# Thioredoxin-dependent peroxiredoxin: minibinder design log

Target, thioredoxin-dependent peroxiredoxin from Pseudomonadota: MTDFVKKSPENEEIIHLPDIEIKTVFGDCNLRSYIGHNLVLFFYPRDNTPGCTAQANMFTKLHNQFLDLDTQVVGVSRDSLRSHNNFTEKFGLSINLVSDESEDLCKYFDVIKKKNMYGKTVYGIERSTFFYDRNGIMLKSWRKVVAEDNASEMLQFSRSIKNSLKGDLQ

Starting minibinder, 70 residues: PPEFSREAREYLDYLYQEFRFQVRIYVREARRAARQGDREAFERALRRLRRMLRRFARLLRRAIERLLQQ

Nothing here was tested in the lab: the structures, and every effect on binding, are a model's predictions.

## R55->F

The modeled complex suggested that R55->F, versus the parent, loosened binding to the target. The parent stayed as it was. R55 sat on the binder's second helix, and the change swapped a long, positively charged side chain for a flat aromatic one. The model could not place either version on the target reliably, so there were no trustworthy contacts to compare. The predicted decline therefore has no structural explanation here.

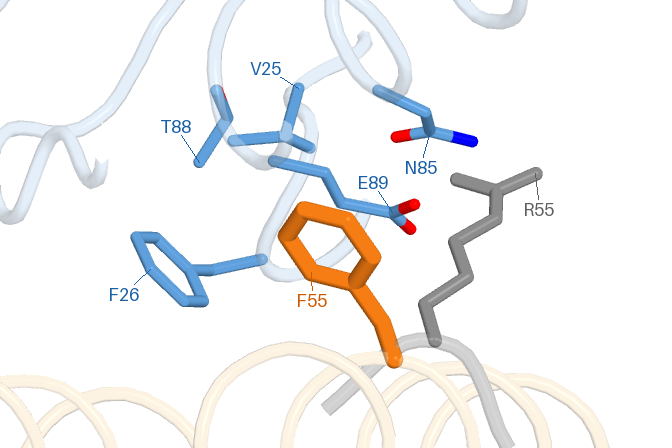
Close-up of R55->F, with the old binder laid onto the new pose, near target residues V25, F26, N85, T88 and E89; the old side chain is gray, the new one orange and the target's residues blue. Each close-up shows one of several predicted models, with close polar atoms joined by dashes; the text counts only contacts that most of the models share.

## Q17->R

Predicted affinity for Q17->R: an improvement over the parent, so this candidate became the new parent. Residue 17 was on the binder's first helix. With glutamine there, the complex had no dependable pose. With arginine, the side chain lay against the target's L67 and formed a salt bridge with the target's D68, both on a target helix. The likely reason is charge: arginine is positive and D68 negative, while glutamine is neutral and cannot form that pair.

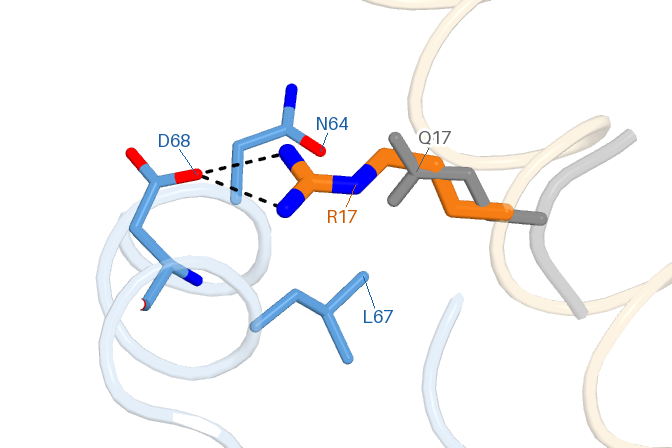
Close-up of Q17->R near target residues N64, L67 and D68.

## F21->I, Q22->Y and R62->K

Within the binder, the combined F21->I, Q22->Y and R62->K change was predicted to decrease affinity for the target by a large margin. The parent was kept. In the parent, F21 on the first helix nestled among the target's Y34, H37 and Q72, and its neighbor Q22 touched the target's F26. On the second helix, R62 contacted the target's E89 and formed a salt bridge with it. None of these contacts could be traced in the candidate, whose pose was unreliable. Isoleucine lacks phenylalanine's aromatic ring, which may have mattered beside Y34 and H37. Still, three changes came together, and the loss cannot be divided among them.

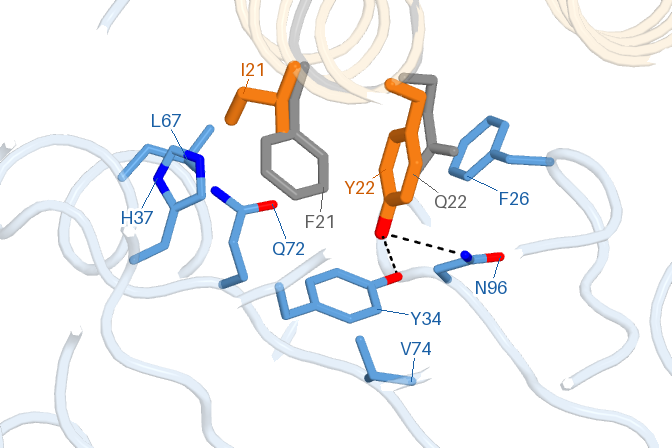
Close-up of Q22->Y and F21->I near target residues F26, Y34, H37, L67, Q72, V74 and N96.

## R17->Y

The R17->Y candidate's affinity for the target was estimated to be lower than that of the parent, which stayed in place. R17 had been resting against the target's L67 and pairing with D68. Tyrosine is large and could in principle cover L67, but it carries no positive charge to offer D68. That missing charge is the probable cause. The model no longer gave a dependable pose, so any new contacts of Y17 are unknown.

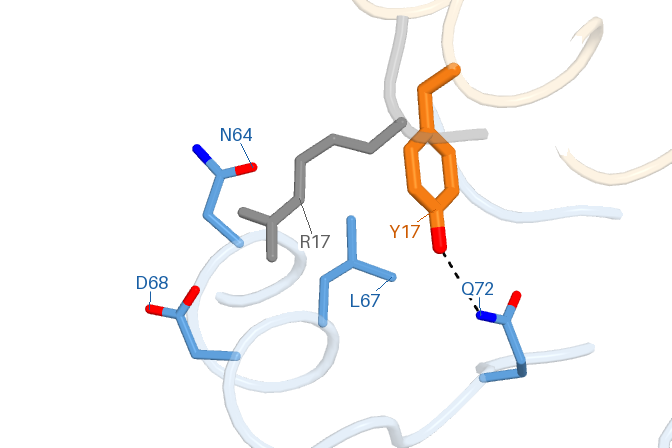
Close-up of R17->Y near target residues N64, L67, D68 and Q72.

## F21->T, Q22->E and R55->S

With F21->T, Q22->E and R55->S made together, binding to the target was predicted to be much poorer. The parent was retained. Before the change, F21 filled a spot beside the target's Y34, H37 and Q72, Q22 touched F26, and R55 on the second helix leaned on the target's L81. Afterward the pose was too uncertain to read. Threonine and serine are much smaller than the residues they replaced, so lost contact area is a reasonable suspicion. The candidate does not show which of the three changes did the most harm.

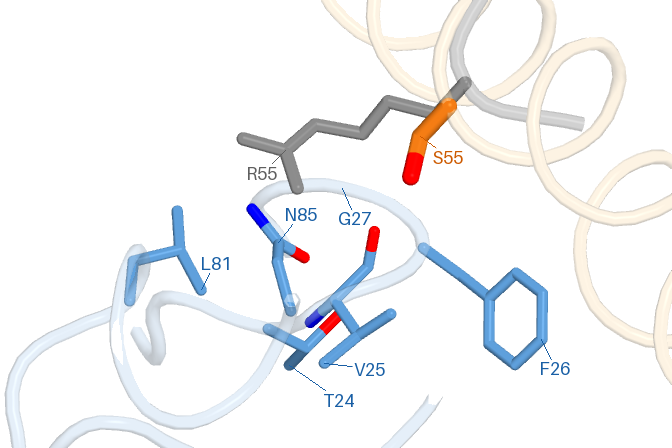
Close-up of R55->S, with the candidate laid onto the earlier design's pose, near target residues T24, V25, F26, G27, L81 and N85.

## R17->N

With R17->N in place, binding was predicted to deteriorate sharply versus the parent, which was kept. The parent's R17 reached L67 and made the salt bridge with D68 on the target. Asparagine is both shorter and neutral, so it could not replace that charge pairing, and the complex again lost its dependable pose. Glutamine, tyrosine and asparagine had now all been modeled at position 17. Each was predicted to be worse than arginine, and none of them carries a positive charge.

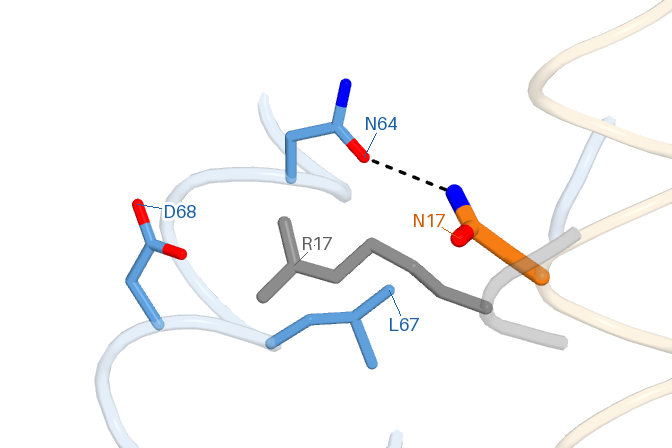
Close-up of R17->N near target residues N64, L67 and D68.

## E18->Q

The modeled complex suggested that E18->Q, versus the parent, tightened binding to the target, and Q18 was carried forward. Residue 18 sat on the first helix, against F26 in a target loop. Glutamine is nearly the same size as glutamate but has no negative charge, and it kept the same contact with F26. Elsewhere, the binder's M52 lost its own contact with F26. Nothing in these contacts explains the predicted gain, so the reason remains open.

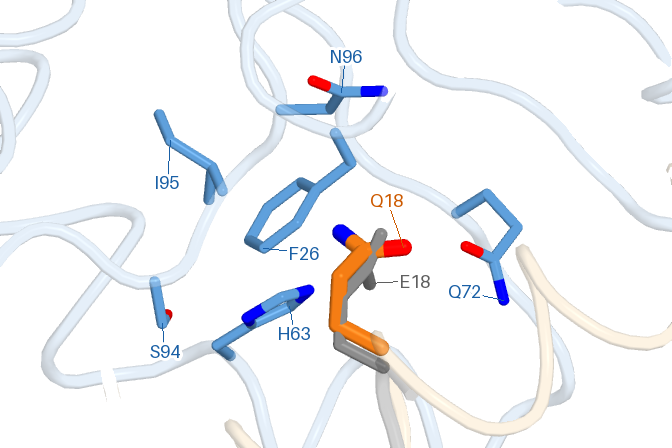
Close-up of E18->Q near target residues F26, H63, Q72, S94, I95 and N96.

## Y14->L, I25->M and M52->A

Predicted affinity for Y14->L, I25->M and M52->A together: an improvement over the parent, and all three were carried forward. Y14, on the first helix, had touched the target's T60 and S94, with a side-chain hydrogen bond to the backbone of G92. L14 gave up that bond and settled against H63, N64 and S94. M25 kept the contacts I25 had made with C29 and S33. Position 52, on the second helix, made only marginal contact with F26 before and after. The binder's R17 also gained a hydrogen bond to the target's N64. The compact, greasy leucine may have fitted better beside the target helix, but no candidate separated these three changes.

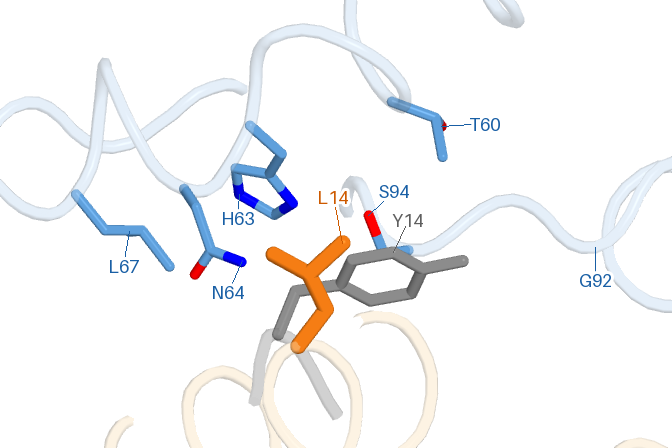
Close-up of Y14->L near target residues T60, H63, N64, L67, G92 and S94.

## L14->F, F19->W and Y26->M

Within the binder, the L14->F, F19->W and Y26->M change was predicted to decrease affinity for the target by a large margin, and the parent stayed. All three residues were on the first helix. L14 had been touching H63, N64 and S94, while F19 had been lying against F26. Y26 had contacted the target's G27 and D28, with side-chain hydrogen bonds to their backbone. The candidate had no reliable pose to show what replaced these contacts. Methionine lacks tyrosine's hydroxyl group, so losing those hydrogen bonds is one plausible cost, but the two bulkier replacements could equally have contributed.

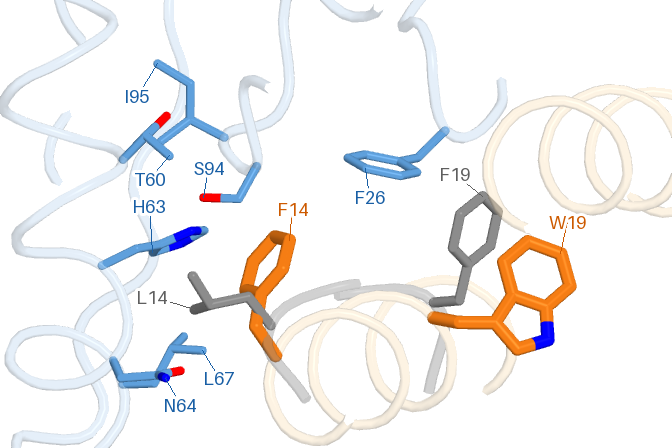
Close-up of L14->F and F19->W near target residues F26, T60, H63, N64, L67, S94 and I95.

## P1->M and R48->G

The affinity of the P1->M and R48->G candidate was estimated to be lower than that of the parent, which was kept. P1, at the binder's loose start, had no lasting contact with the target, and neither did M1. R48, on the second helix, had formed a salt bridge with the target's E21 and touched D28. G48 only grazed F26 and G27. There were gains nearby: Y26 made a side-chain hydrogen bond to the backbone of F26, and R51 contacted G27 and formed a salt bridge with D28. These did not offset the predicted loss, perhaps because glycine has no side chain with which to answer E21's negative charge.

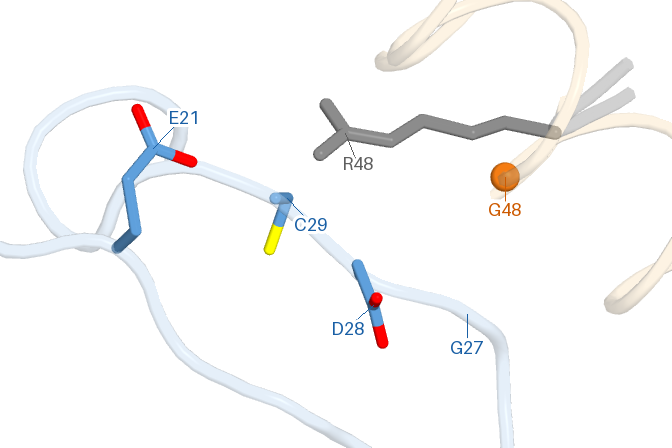
Close-up of R48->G near target residues E21, G27, D28 and C29.

## R48->H and R58->Q

With R48->H and R58->Q made together, binding to the target was predicted to be poorer, and the parent was retained. Both residues were on the second helix, and each had held a salt bridge with an acidic target residue: R48 with E21, and R58 with E89. H48 kept only a faint contact with D28, and Q58 had no lasting contact at all. Glutamine is neutral and histidine is usually only partly charged, so weaker charge pairing probably explains the decline. The two positions cannot be weighed separately from this candidate.

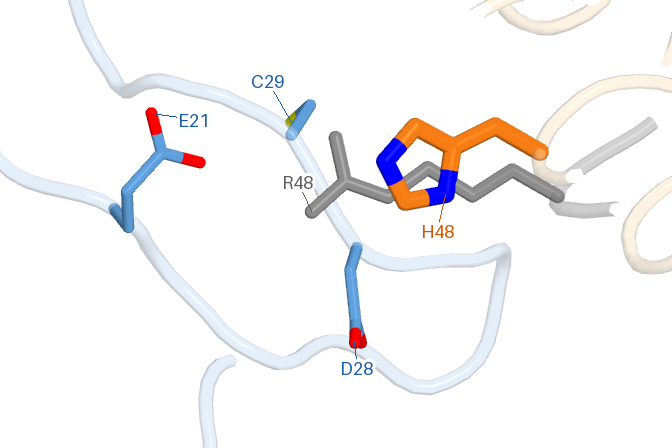
Close-up of R48->H near target residues E21, D28 and C29.

## Q18->F and R48->H

With Q18->F and R48->H in place, binding was predicted to deteriorate sharply versus the parent, which was kept. Q18 had touched F26 and used its side chain to hydrogen-bond the backbone of S94. F18 covered more of the target, reaching F26, H63, S94 and I95, but its side chain cannot hydrogen-bond. H48 touched G27 and D28 and bonded to D28's backbone, yet the salt bridge R48 had made with E21 was gone. R55 gained contacts with F26 and T88, and Y26 gained a side-chain hydrogen bond to the backbone of F26. Meanwhile Y11 let go of G92 and L14 let go of S94. Lost polar pairing may have outweighed the added surface, though the two changes remain tangled.

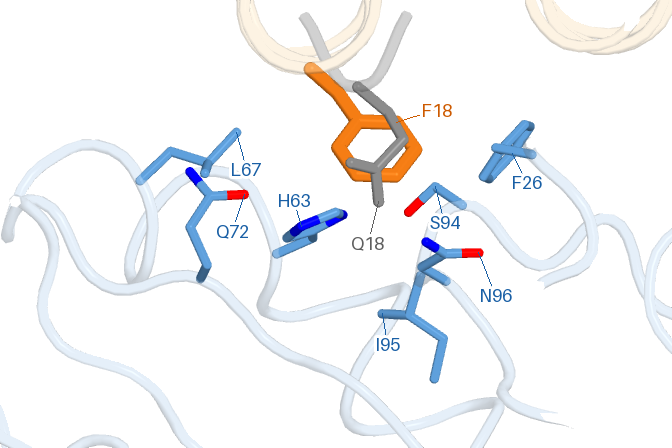
Close-up of Q18->F near target residues F26, H63, L67, Q72, S94, I95 and N96.

## Q18->E and Q22->F

The modeled complex suggested that Q18->E and Q22->F, versus the parent, tightened binding to the target, and both were carried forward. Position 18 thus returned to its starting residue, but in new surroundings. E18 now touched F26 and H63 and hydrogen-bonded H63, in place of Q18's bond to the backbone of S94. Q22 had touched F26 and bonded to the backbone of G27, whereas F22 spread over F26, G27, C29 and N96. Y11 gained contact with S94 and a side-chain bond to the backbone of L93, and L15 reached F26. In exchange, Y26 lost its contact with G27, and R48 its contact with D28. The larger aromatic surface of F22 probably helped, but this candidate alone cannot apportion the gain.

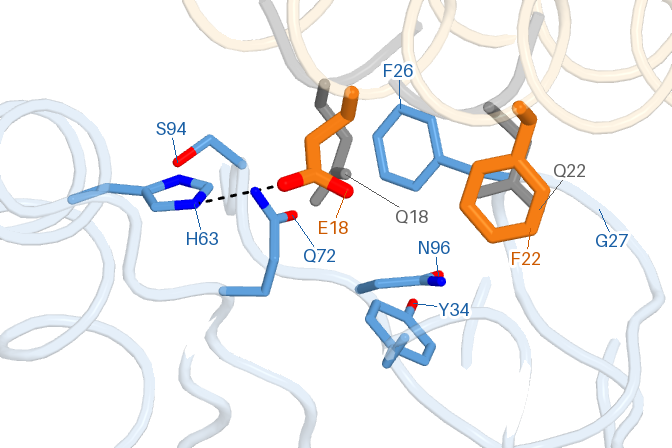
Close-up of Q22->F and Q18->E near target residues F26, G27, Y34, H63, Q72, S94 and N96.

## E18->Q and E40->R

Predicted affinity for E18->Q and E40->R together: a decline from the parent, which stayed. Q18 still touched F26 and H63 but exchanged the hydrogen bond to H63 for one to the backbone of S94. Residue 40, on the second helix, had no lasting contact with the target as glutamate or as arginine. R48 regained contact with D28, while L15 lost S94 and F22 lost C29. The visible differences lay around position 18, so the loss of the H63 bond is the likelier cause, though E40->R cannot be ruled out.

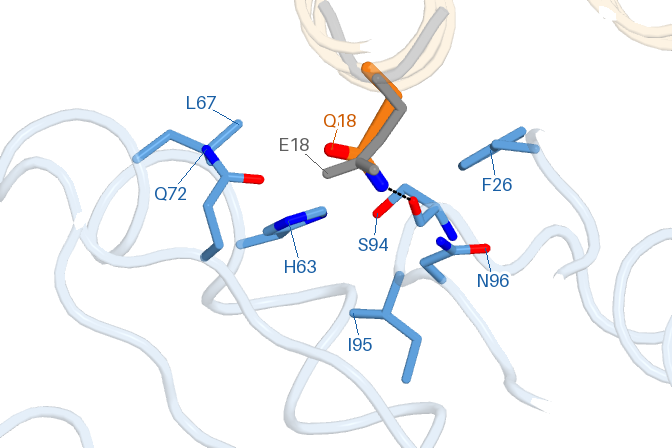
Close-up of E18->Q near target residues F26, H63, L67, Q72, S94, I95 and N96.

## F22->Y and R48->G

Within the binder, the F22->Y and R48->G change was predicted to decrease affinity for the target, and the parent was kept. F22 had covered F26, G27, C29 and N96. Y22 touched F26, Y34 and N96 and hydrogen-bonded the last two. G48 lost the salt bridge with E21 and only brushed F26 and G27. The backbone of E10 gained a hydrogen bond to N64, and Y26 gained contact with F26 and a side-chain bond to its backbone. Y11, however, lost its contacts with G92 and S94 and its bond to the backbone of L93. The missing charge at position 48 is a plausible cost, but it cannot be separated from the change at 22.

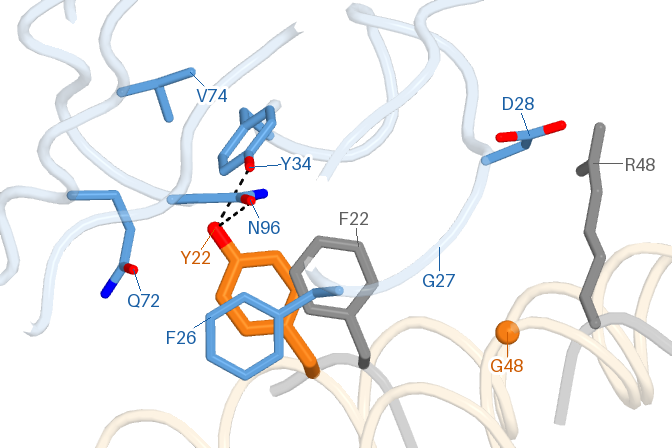
Close-up of F22->Y and R48->G near target residues F26, G27, D28, Y34, Q72, V74 and N96.

## E18->Q, with F22 present

The E18->Q candidate's affinity for the target was estimated to be lower than that of the parent, so E18 stayed. This was the change at position 18 on its own. Q18 kept F26 and H63 in reach but bonded to the backbone of S94 instead of to H63. R48 regained D28, while Y11 lost S94 and its bond to the backbone of L93, and L15 lost F26. The same substitution had been predicted to help when residue 22 was glutamine, but E18 did not touch H63 in that earlier parent. Glutamate's negative charge may therefore pay off only when it can partner H63.

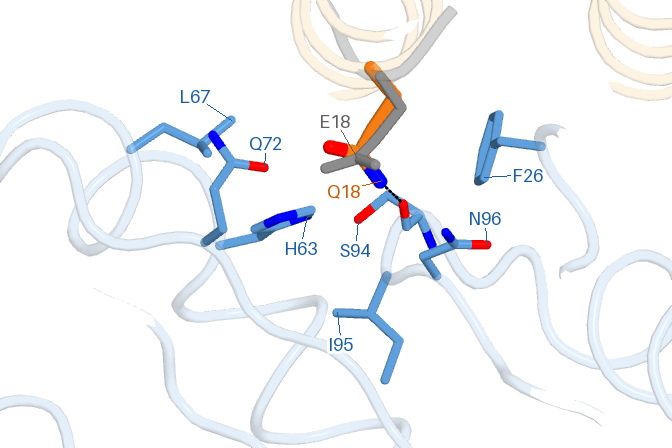
Close-up of E18->Q, with F22 present, near target residues F26, H63, L67, Q72, S94, I95 and N96.

## F22->Y

With F22->Y made alone, binding to the target was predicted to be much poorer, and F22 was kept. Tyrosine is phenylalanine with an added hydroxyl group. Y22 gained hydrogen bonds to Y34 and N96 but lost contact with G27 and C29. Y11 also lost S94 and its bond to the backbone of L93, and L15 lost F26. The added polar group may simply suit this spot less well than a plain ring. Oddly, the same change had ranked less badly alongside R48->G, which the contacts do not explain.

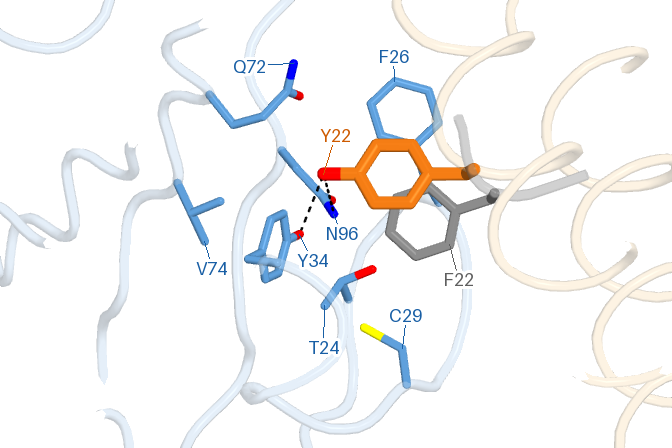
Close-up of F22->Y near target residues T24, F26, C29, Y34, Q72, V74 and N96.

## R58->T

With R58->T in place, binding was predicted to hold steady versus the parent, and the parent was kept. R58 had formed a salt bridge with the target's E89. T58 made no lasting contact, and the binder's E65 now lay near E89, negative beside negative. A decline would have been easy to expect. One possible reason for its absence is that the parent's R62 also paired with E89, so that target charge still had a partner.

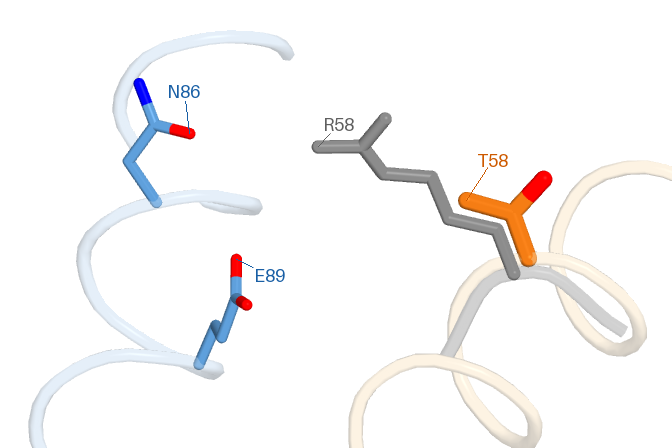
Close-up of R58->T near target residues N86 and E89.

## E18->Q, R20->A and Y26->H

The modeled complex suggested that E18->Q, R20->A and Y26->H, versus the parent, loosened binding to the target, and the parent stayed. Q18 kept H63 but lost F26, and bonded to the backbone of S94 rather than to H63. Residue 20 had no lasting contact before or after. Y26 had touched D28 and hydrogen-bonded its backbone through the side chain, while H26 only skimmed D28 and C29. The backbone of E10 gained a bond to N64 and R48 regained D28, but Y11 lost G92, S94 and its bond to the backbone of L93. E18->Q had already been predicted to hurt by itself, so it probably contributed here. The shares of the other two are unknown.

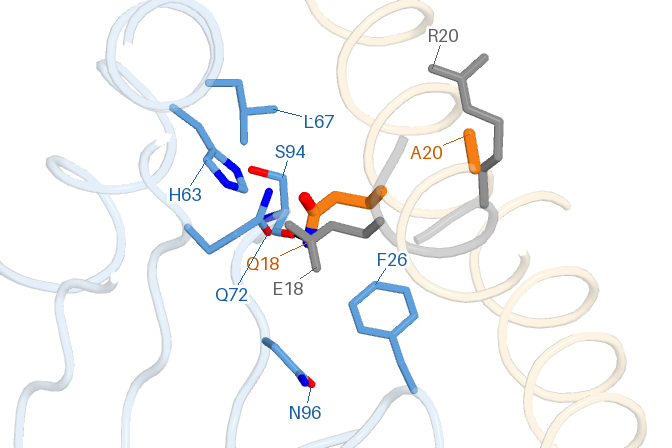
Close-up of E18->Q and R20->A near target residues F26, H63, L67, Q72, S94 and N96.

## Final design

The best design overall was the candidate that introduced E18 and F22 together. It differs from the start by Y14->L, Q17->R, Q22->F, I25->M and M52->A, and its predicted binding was far better than the start's. Unlike the start, it also had a pose the model was confident in.

Final binder: PPEFSREAREYLDLLYREFRFFVRMYVREARRAARQGDREAFERALRRLRRALRRFARLLRRAIERLLQQ

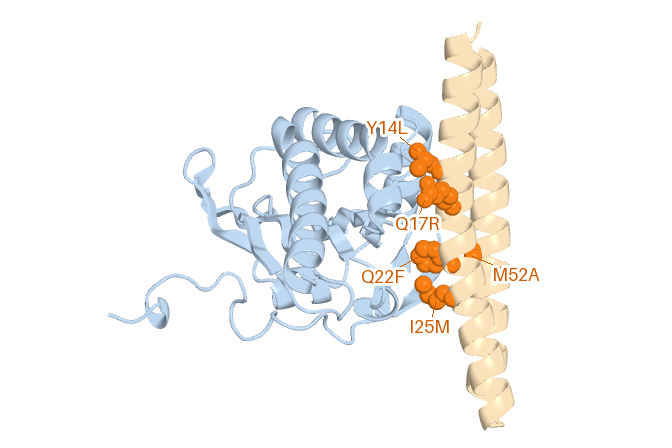
The whole final complex, with the target in pale blue, the binder in pale orange, and the side chains that differ from the start as orange spheres.

## What this target wants from a binder

The predictions favor a first helix that is greasy in the middle and charged at chosen points. Position 17 wants arginine, to pair with the target's D68; neutral glutamine, tyrosine and asparagine all ranked lower. Position 22 wants phenylalanine against F26, G27, C29 and N96, and tyrosine there was costly even with new hydrogen bonds. Position 18 favors glutamate when it can reach H63 beside F22, but glutamine did better in an earlier setting.

Some first-helix lessons are less certain. F21 sits among Y34, H37 and Q72, and swaps to isoleucine or threonine ranked far worse, but always with other changes. Leucine at 14 and tyrosine at 26 look worth keeping on similarly mixed evidence. Y11 and L15 were never changed, though their contacts around F26 and the G92 to S94 loop often faded in weaker candidates.

The second helix should present positive charge to the target's acidic residues. R48 faces E21, R51 and R55 face D28, and R62 faces E89. Glycine or histidine at 48 always accompanied a decline, but never as the only change. R55 also ranked better than phenylalanine in the start, where no reliable pose explained why. R58 seems replaceable, at least by threonine while R62 remains.

The things to avoid are neutral residues opposite D68, a polar group added to the ring at 22, and the removal of several contact residues at once. A new hydrogen bond or a larger surface did not guarantee a better prediction.